# Side-chain changes in a nanobody designed against a phage tail assembly protein

A glutamate on one of the target's helices lay where the framework, CDR2 and CDR3 of the starting nanobody converged. The target was a phage tail assembly protein from an archaeon. All structures and outcomes described here were computed, with each ranking decided by a predicted interface and none by an assay.

Target sequence: MGSLERFLGKSKEIVIDGDKITLQPLKVKEMAEFNIKEPTPEQENALVKAMINLSIFGTSDKEIDELPLSVALQLIEEISKFNGFTDERVTKITEALRKRKSGK

Starting nanobody: DVQLVESGGGLVQPGGSLRLSCAASGDLSTFNIAGWYRQAPGKQRELVATILTSGLPNYADSVKGRFTISRDNAKNTVYLQMNSLRPEDTAVYYCNARRKTESGDTDEYWGQGTLVTVSS

The predicted pose of the binder on its target:
Amino acid sequence: MGSLERFLGKSKEIVIDGDKITLQPLKVKEMAEFNIKEPTPEQENALVKAMINLSIFGTSDKEIDELPLSVALQLIEEISKFNGFTDERVTKITEALRKRKSGK
Amino acid sequence: DVQLVESGGGLVQPGGSLRLSCAASGDLSTFNIAGWYRQAPGKQRELVATILTSGLPNYADSVKGRFTISRDNAKNTVYLQMNSLRPEDTAVYYCNARRKTESGDTDEYWGQGTLVTVSS
Repeated sequence: MGSLERFLGKSKEIVIDGDKITLQPLKVKEMAEFNIKEPTPEQENALVKAMINLSIFGTSDKEIDELPLSVALQLIEEISKFNGFTDERVTKITEALRKRKSGK
Repeated sequence: DVQLVESGGGLVQPGGSLRLSCAASGDLSTFNIAGWYRQAPGKQRELVATILTSGLPNYADSVKGRFTISRDNAKNTVYLQMNSLRPEDTAVYYCNARRKTESGDTDEYWGQGTLVTVSS
């Protein structure tokens, strides 16, 4: 890891609805462990919560479940942008969130 | 400082079952990911299964359909139910738990391992 050390620990500050939030990068190891082929909507929702939990210190599943949808979508968009996710992946994730809200 | 203690290993015949337990000395719910890894003699340690705080599991292809990971946060324990065991599952099994710190570093803890031997 020595030659790649300059890339470690680089966080990003974002602003959502006037509040400052610090994002930590998702790590390659974390992404490999979330590799579920063709996840169900329930699995995708759990993966979304994991993305937020790993990106923002001190969050819980219960806090995330109580977020307004608009805030959750903004967080996912910012996390995805920070980590370089493709537009297709972002669309899949946000559709899972919208489907969860509409199907309940 | 969290300690992880595995139990439930032993000798079993092919086709048999074992249930591994990993007791955490601290609050397991603070860990984003917990899981089981294994290391056979002369091989690198490999992932067996992970489980998120939500209960979502992920499995290595070699164990899908045969192994089930679960967690009981109230008991601070992670379980691995191993069914249809094969000689190739023989290994030392290690419990692992990880959490992201505020600075973005990872706190990672390992148990001492429990031996599983699958042999006729």

Residues were numbered sequentially along each chain, without an antibody numbering scheme. The glutamate, target Glu33, sat between a largely nonpolar patch (Phe34, Ile36, Ala46, Leu47, Ala50 and Leu54), covered mainly by CDR2, and a polar stretch from Gln24 to Glu30, followed by CDR3. Each trial altered the incumbent, meaning the best design so far, and was compared with it.

## The nonpolar patch and the polar stretch

Trial 1 combined N32R+L56I+T106D. Binder Asn32 had rested on target Leu54, binder Leu56 had lain against target Ile36, Gln43, Ala46 and Leu47, and binder Thr106 had hydrogen-bonded to target Lys27. The variant ranked lower than the starting design. It could not be placed reliably on the target, and the loss could not be assigned to any one change.

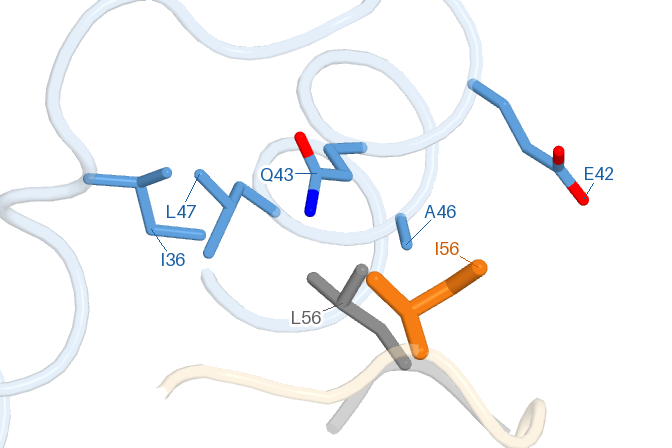
L56I near target Ile36, Gln43, Ala46 and Leu47, with the old side chain in gray, the new one in orange and target residues in blue. Throughout, dashed lines are the polar contacts of just the one model drawn; the text counts only contacts that most of the models share.

Trial 2 made T106M alone, replacing the threonine that had hydrogen-bonded to target Lys27. The design ranked about level with the incumbent and was not kept. Binder Met106 lay against target Glu30, while the contacts around target Glu33 rearranged. The original hydrogen bond therefore appeared replaceable.

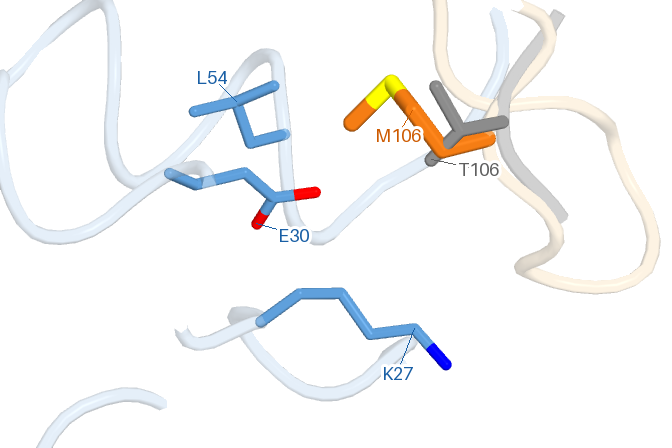
T106M beside target Lys27, Glu30 and Leu54.

Trial 3 altered CDR3 with K100M+E102W+T106A. Binder Lys100 had formed a salt bridge with target Glu30 and hydrogen bonds to the backbone of target Pro25 and Leu54. Binder Glu102 had contacted target Gln24 and Phe57, and binder Thr106 target Lys27. This combination came out behind in the prediction, with no dependable pose. Methionine cannot reproduce lysine's polar bonds, a plausible cause that the trial did not isolate.

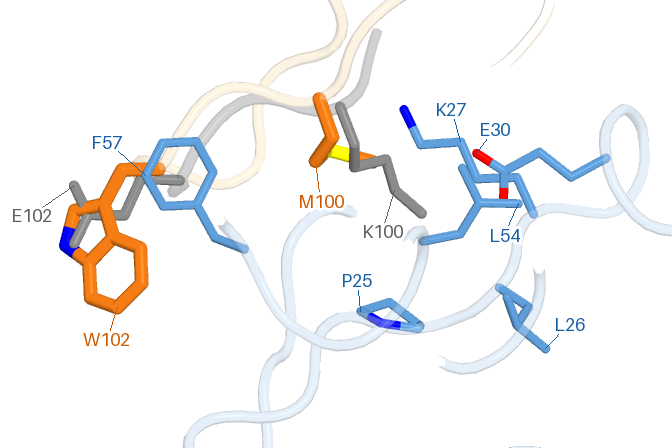
K100M and E102W, laid onto the earlier design's pose, with target Pro25, Lys27, Glu30, Leu54 and Phe57.

In trial 4, S54K replaced a CDR2 serine that had only grazed target Ala46 and Asp61. The variant ranked lower. Its position on the target was uncertain, so the contacts offered no explanation, although a long side chain may have been hard to accommodate beside the helix.

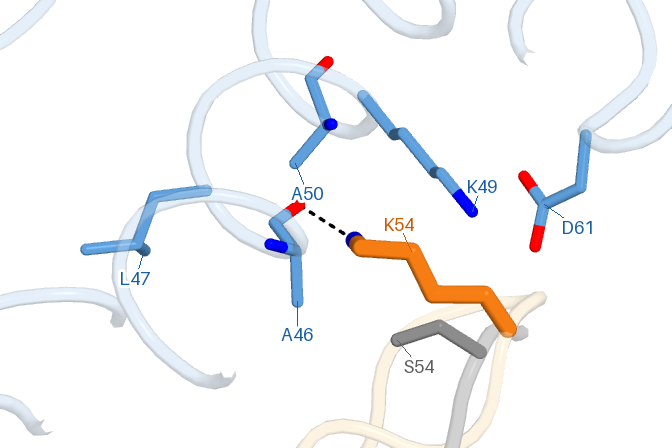
S54K among target Ala46, Lys49, Ala50 and Asp61.

Trial 5 introduced L52F, at a CDR2 leucine that had sat on target Phe34 and Ala50. It ranked higher and became the incumbent. Binder Phe52 retained those partners and also reached target Glu33 and Leu54. Nearby, binder Ser54 gained a hydrogen bond to the backbone of target Ala46, and binder Ile33 settled against target Glu33, which lost its hydrogen bonds from binder Tyr37 and Asn58. The broader aromatic ring probably covered the nonpolar patch well enough to outweigh those losses.

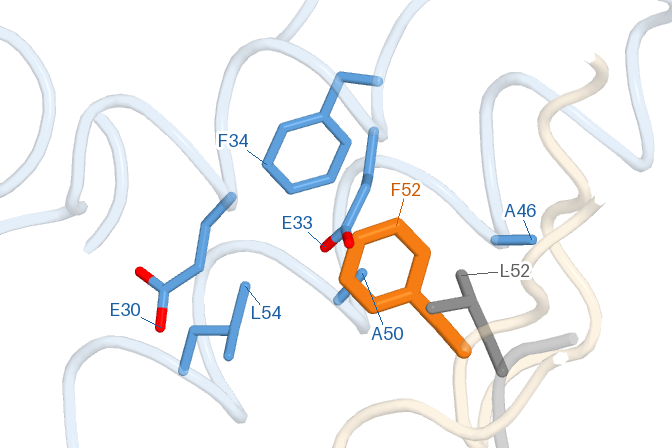
L52F with target Glu33, Phe34, Ala50 and Leu54.

Trial 6 made K100R, at the lysine that had paired with target Glu30, leaned on target Lys27 and bonded to the backbone of target Pro25 and Leu54. Arginine came out ahead in the prediction and was carried forward. Binder Arg100 preserved the salt bridge and backbone bonds and added a hydrogen bond to target Gln24, as did the backbone of binder Thr101. A guanidinium group can donate hydrogen bonds across a wider span than an amine, which likely offset its closeness to the positive charge of target Lys27.

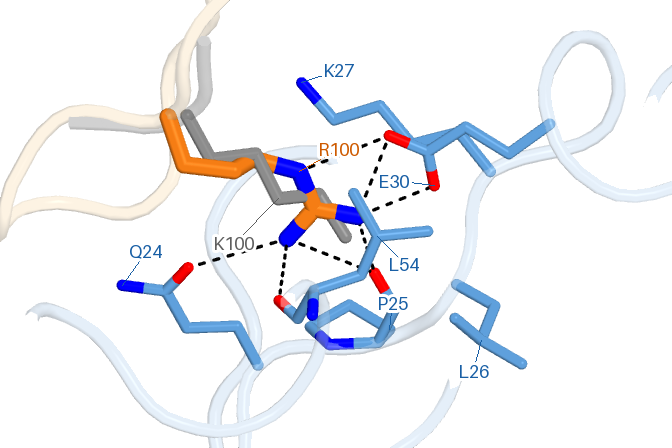
K100R with target Gln24, Pro25, Lys27, Glu30 and Leu54.

## Around target Glu33 and the rim of the site

Trial 7 combined N32Y+I33L+G104S. Binder Asn32 had hydrogen-bonded to target Asn53 and touched target Leu54, binder Ile33 had rested on target Glu33, and the backbone of binder Gly104 had bonded to target Lys27. The variant ranked far lower. In the binder, Tyr32 lacked the asparagine's hydrogen bond, Leu33 scarcely reached the target, and Ser104 kept the backbone bond. Binder Phe52 also lost target Leu54, and binder Ser54 its backbone partner. The changes together may have unseated CDR2, despite a new bond from binder Thr53 to target Asp61.

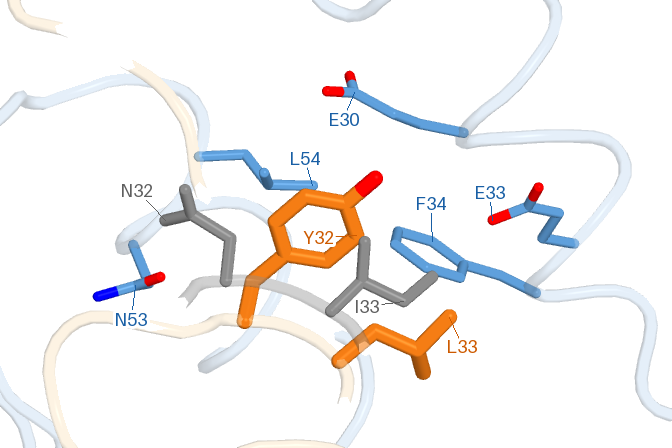
N32Y and I33L near target Glu33, Phe34, Asn53 and Leu54.

Trial 8 tested P57M, at a CDR2 proline with no persistent target contact. The ranking was essentially unchanged, and the incumbent stayed. Binder Met57 merely brushed target Ile36, suggesting a peripheral position. The bond from binder Arg100 to target Gln24 disappeared without evident cost, so it was probably not arginine's only advantage.

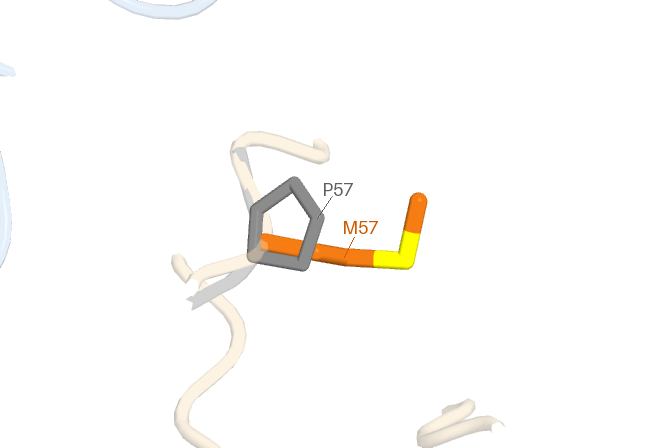
P57M, with no target residue close enough to be drawn.

Trial 9 made I33L+N58Q+G104R. Binder Ile33 and Asn58 had both lain against target Glu33, and binder Gly104 had bonded through its backbone to target Lys27. The design came out far behind in the prediction, and no trustworthy arrangement of the complex emerged. An added positive charge near target Lys27 or disturbed packing at target Glu33 could have contributed. I33L was shared with trial 7, but neither trial isolated it.

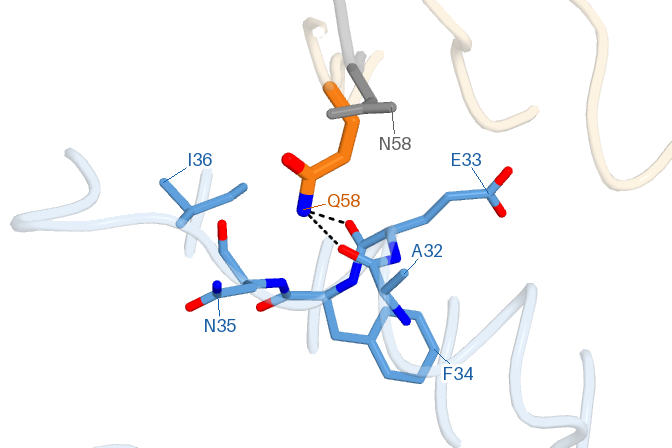
N58Q beside target Ala32, Glu33, Phe34, Asn35 and Ile36.

Trial 10 combined T53S+R99Q+D105L. Binder Thr53 had made only glancing contact with target Asn53 and Asp61, binder Arg99 had no steady partner, and binder Asp105 had just reached target Lys27. The variant ranked higher, and all three changes entered the incumbent. Binder Ser53 hydrogen-bonded to target Asn53, binder Leu105 met target Leu8, and binder Gln99 remained without a steady contact. Either new interaction at the rim could have helped, but their contributions were not separated.

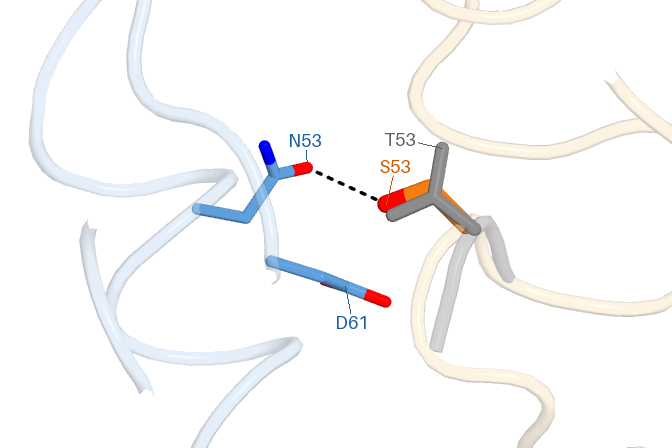
T53S with target Asn53 and Asp61.

## Target Glu30 and the neighboring surfaces

Trial 11 applied the reversion R100K. The arginine had engaged target Gln24, Glu30 and the backbone of Pro25 and Leu54, while lying against target Lys27. Lysine ranked lower. It kept the salt bridge and backbone bonds but lost the contacts with target Gln24 and Lys27. Together with trial 6, this suggested that arginine's reach and shape added something beyond positive charge.

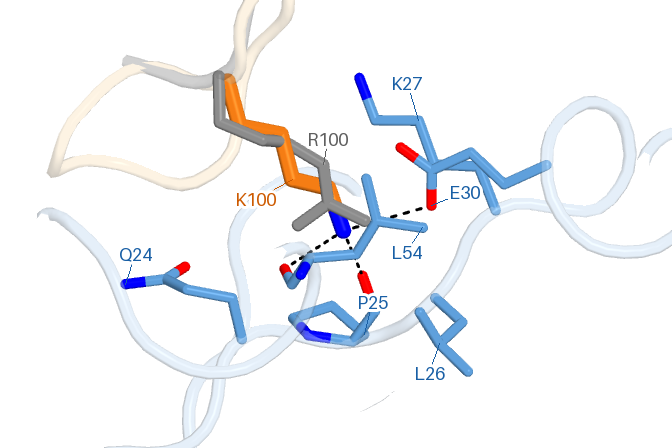
R100K with target Gln24, Pro25, Lys27, Glu30 and Leu54.

Trial 12 made S53K+S54N+R100K, replacing the same arginine and two serines. Binder Ser53 had bonded to target Asn53, while binder Ser54 had bonded to the backbone of target Ala46 and touched target Lys49. The prediction put this variant far behind. Binder Lys53 lost the hydrogen bond, binder Asn54 kept its bond but not the close packing, and binder Lys100 and Thr101 made no bond to target Gln24. The drop exceeded that of R100K alone, implying a further cost from one or both CDR2 changes.

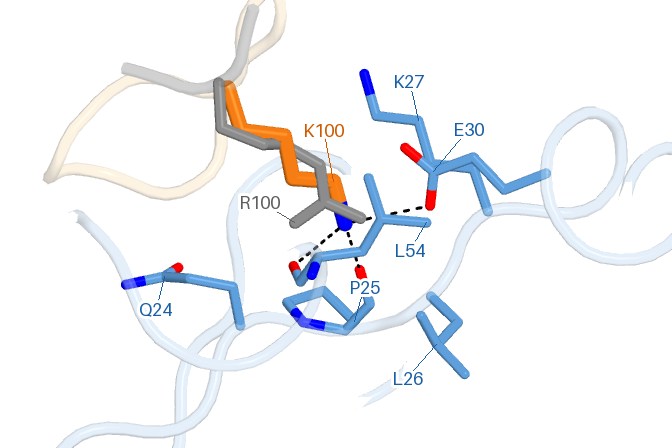
The R100K change of trial 12 among target Gln24, Pro25, Lys27, Glu30 and Leu54.

Trial 13 tested L56I by itself, at the leucine lying against target Phe34, Ile36, Gln43, Ala46 and Leu47. The isomer ranked lower. Binder Ile56 lost target Phe34 and retained the rest. Because the two side chains are alike in size and hydrophobicity, shape was the likely cause, since isoleucine branches closer to the backbone.

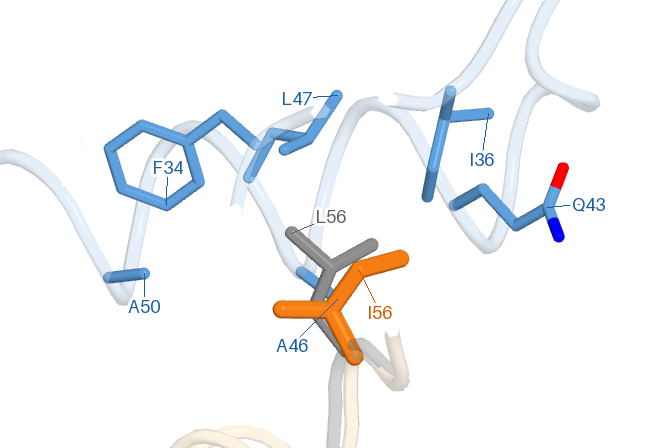
L56I with target Phe34, Ile36, Gln43, Ala46 and Leu47.

Trial 14 combined L28I+T30S+L105F. Binder Leu28 and Thr30, in CDR1, had made no lasting target contact, whereas binder Leu105 had rested on target Leu8. The design came out about even and was set aside. The new CDR1 residues likewise found no partner, and binder Phe105 covered target Gly9 as well as Leu8. This edge seemed to accept either nonpolar side chain.

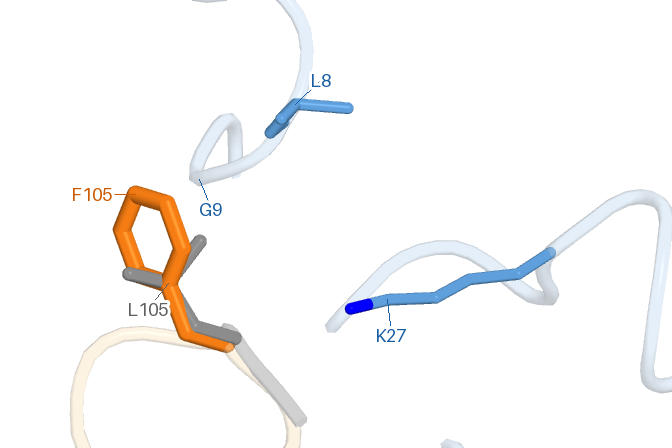
L105F near target Leu8, Gly9 and Lys27.

## The helical face beneath CDR2

In trial 15, F52N replaced the ring that had spanned target Glu33, Phe34, Ala50 and Leu54. The variant ranked far lower. Binder Asn52 retained only target Phe34, and its neighbors loosened too: binder Ser54 lost its bond to target Ala46, and binder Leu56 its contact with target Phe34. The order of phenylalanine above leucine, with a steep fall for asparagine, suggested that broad nonpolar coverage here anchored the loop.

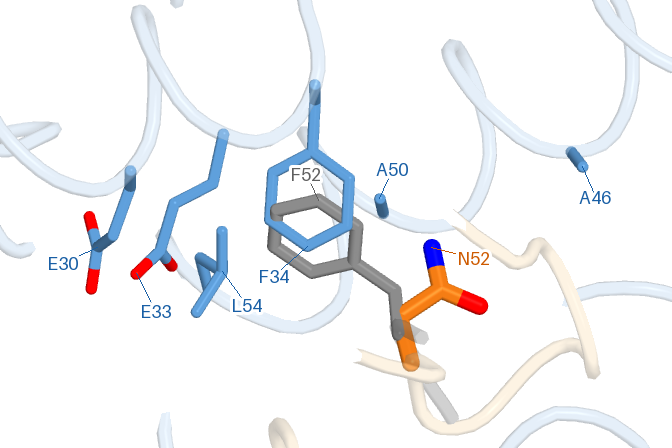
F52N with target Glu33, Phe34, Ala50 and Leu54.

Trial 16 made S54E, at the serine that had nestled against target Ala46 and Lys49 and bonded to the former's backbone. Glutamate came out far behind in the prediction. Binder Glu54 gave up those contacts and lay against target Asp61, forming a backbone hydrogen bond but bringing two negative charges together. Repulsion may have added to the loss, yet lysine had also ranked lower here, so a need for a small side chain better fitted both results.

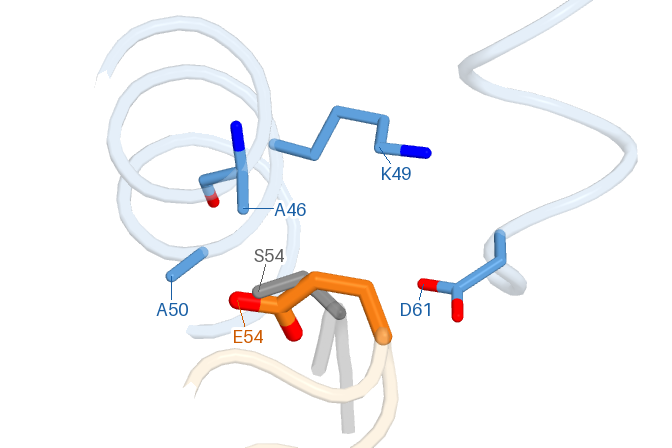
S54E among target Ala46, Lys49, Ala50 and Asp61.

Trial 17 introduced L56W, again at the leucine touching target Phe34, Ile36, Gln43, Ala46 and Leu47. It ranked lower than the incumbent. Binder Trp56 kept all those partners, reached target Pro39 and hydrogen-bonded to the backbone of target Glu33, although binder Ile33 lost its contact with that glutamate. The contacts did not readily explain the result, but the bulky ring may have fitted less naturally than leucine.

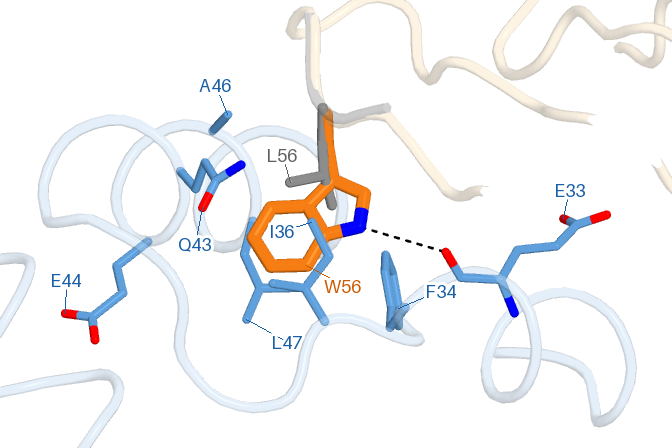
L56W with target Glu33, Phe34, Ile36, Gln43, Ala46 and Leu47.

## The surface along CDR3

Trial 18 tested R100W, at the arginine that had linked target Glu30, Gln24 and the backbone of Pro25 and Leu54. The design ranked far lower and could not be positioned with confidence. Tryptophan is uncharged and has a single side-chain hydrogen-bond donor, so it probably could not serve this cluster of acceptors as arginine or lysine had.

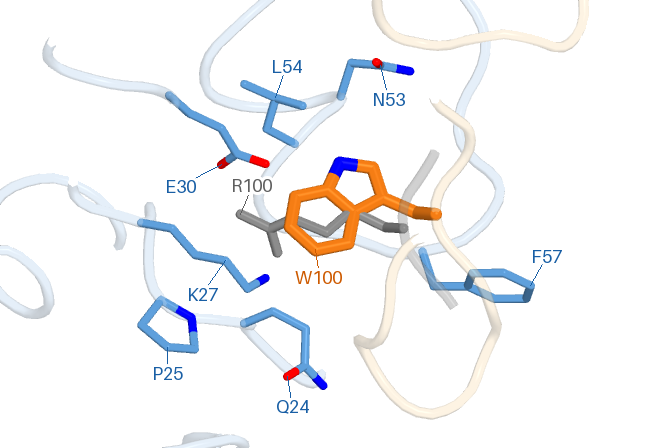
R100W near target Gln24, Pro25, Lys27, Glu30 and Leu54.

Trial 19 combined L28I+E102R+L105F. Binder Leu28 had no regular partner, binder Glu102 had lain on target Phe57 with its backbone bonded to target Gln24, and binder Leu105 had touched target Leu8. The variant ranked roughly level and was not adopted. Binder Arg102 reproduced the glutamate's contacts, and binder Phe105 again extended to target Gly9. The charge reversal was probably tolerated because neither the backbone bond nor the packing depended on charge.

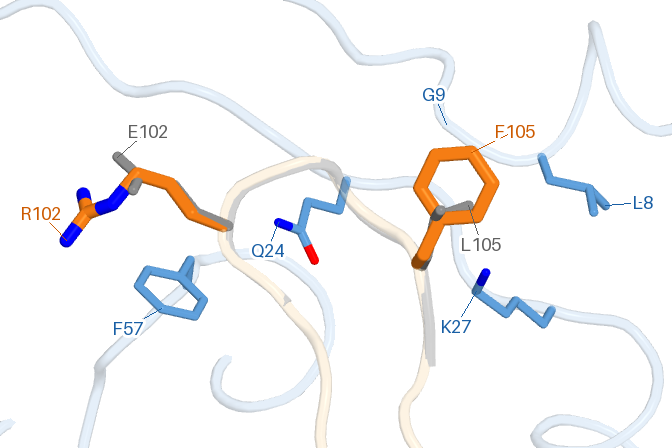
L105F and E102R with target Leu8, Gly9, Gln24 and Phe57.

## The interface as a whole

The best design was the one from trial 10, carrying L52F+T53S+R99Q+K100R+D105L. It ranked far higher than the starting nanobody, and its interface was predicted with confidence.

Final nanobody: DVQLVESGGGLVQPGGSLRLSCAASGDLSTFNIAGWYRQAPGKQRELVATIFSSGLPNYADSVKGRFTISRDNAKNTVYLQMNSLRPEDTAVYYCNARQRTESGLTDEYWGQGTLVTVSS

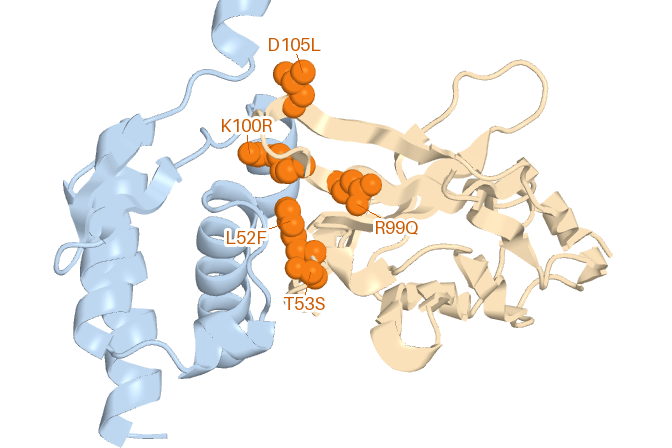
The final complex, with the target in pale blue, the binder in pale orange and side chains that differ from the start as orange spheres.

On the target's nonpolar patch, the predictions favored phenylalanine at binder position 52 and leucine at position 56, where both isoleucine and tryptophan fell behind. Between them, position 54 was best served by a small serine bonding to the backbone of target Ala46. On the polar stretch, they favored arginine over lysine at binder position 100, where it paired with target Glu30 and bonded to nearby backbone.

Binder Ser53 and Leu105 added contacts at the rim, although they were favored only as a group with Gln99. Salt bridges from binder Arg98 to target Glu33 and from binder Glu108 to target Lys29 were present at both start and finish but were never tested. Binder positions 28, 30, 57, 102 and 106 each tolerated a substitution without gain.

The predictions disfavored a small polar residue at binder position 52, a long side chain of either charge at 54, and tryptophan at 100. Combinations that altered binder Ile33 and Gly104 together with Asn32 or Asn58 also fared poorly. Overall, they favored a closely fitted nonpolar CDR2 surface and an arginine-centered polar network in CDR3, while extra bulk alone brought no reliable advantage.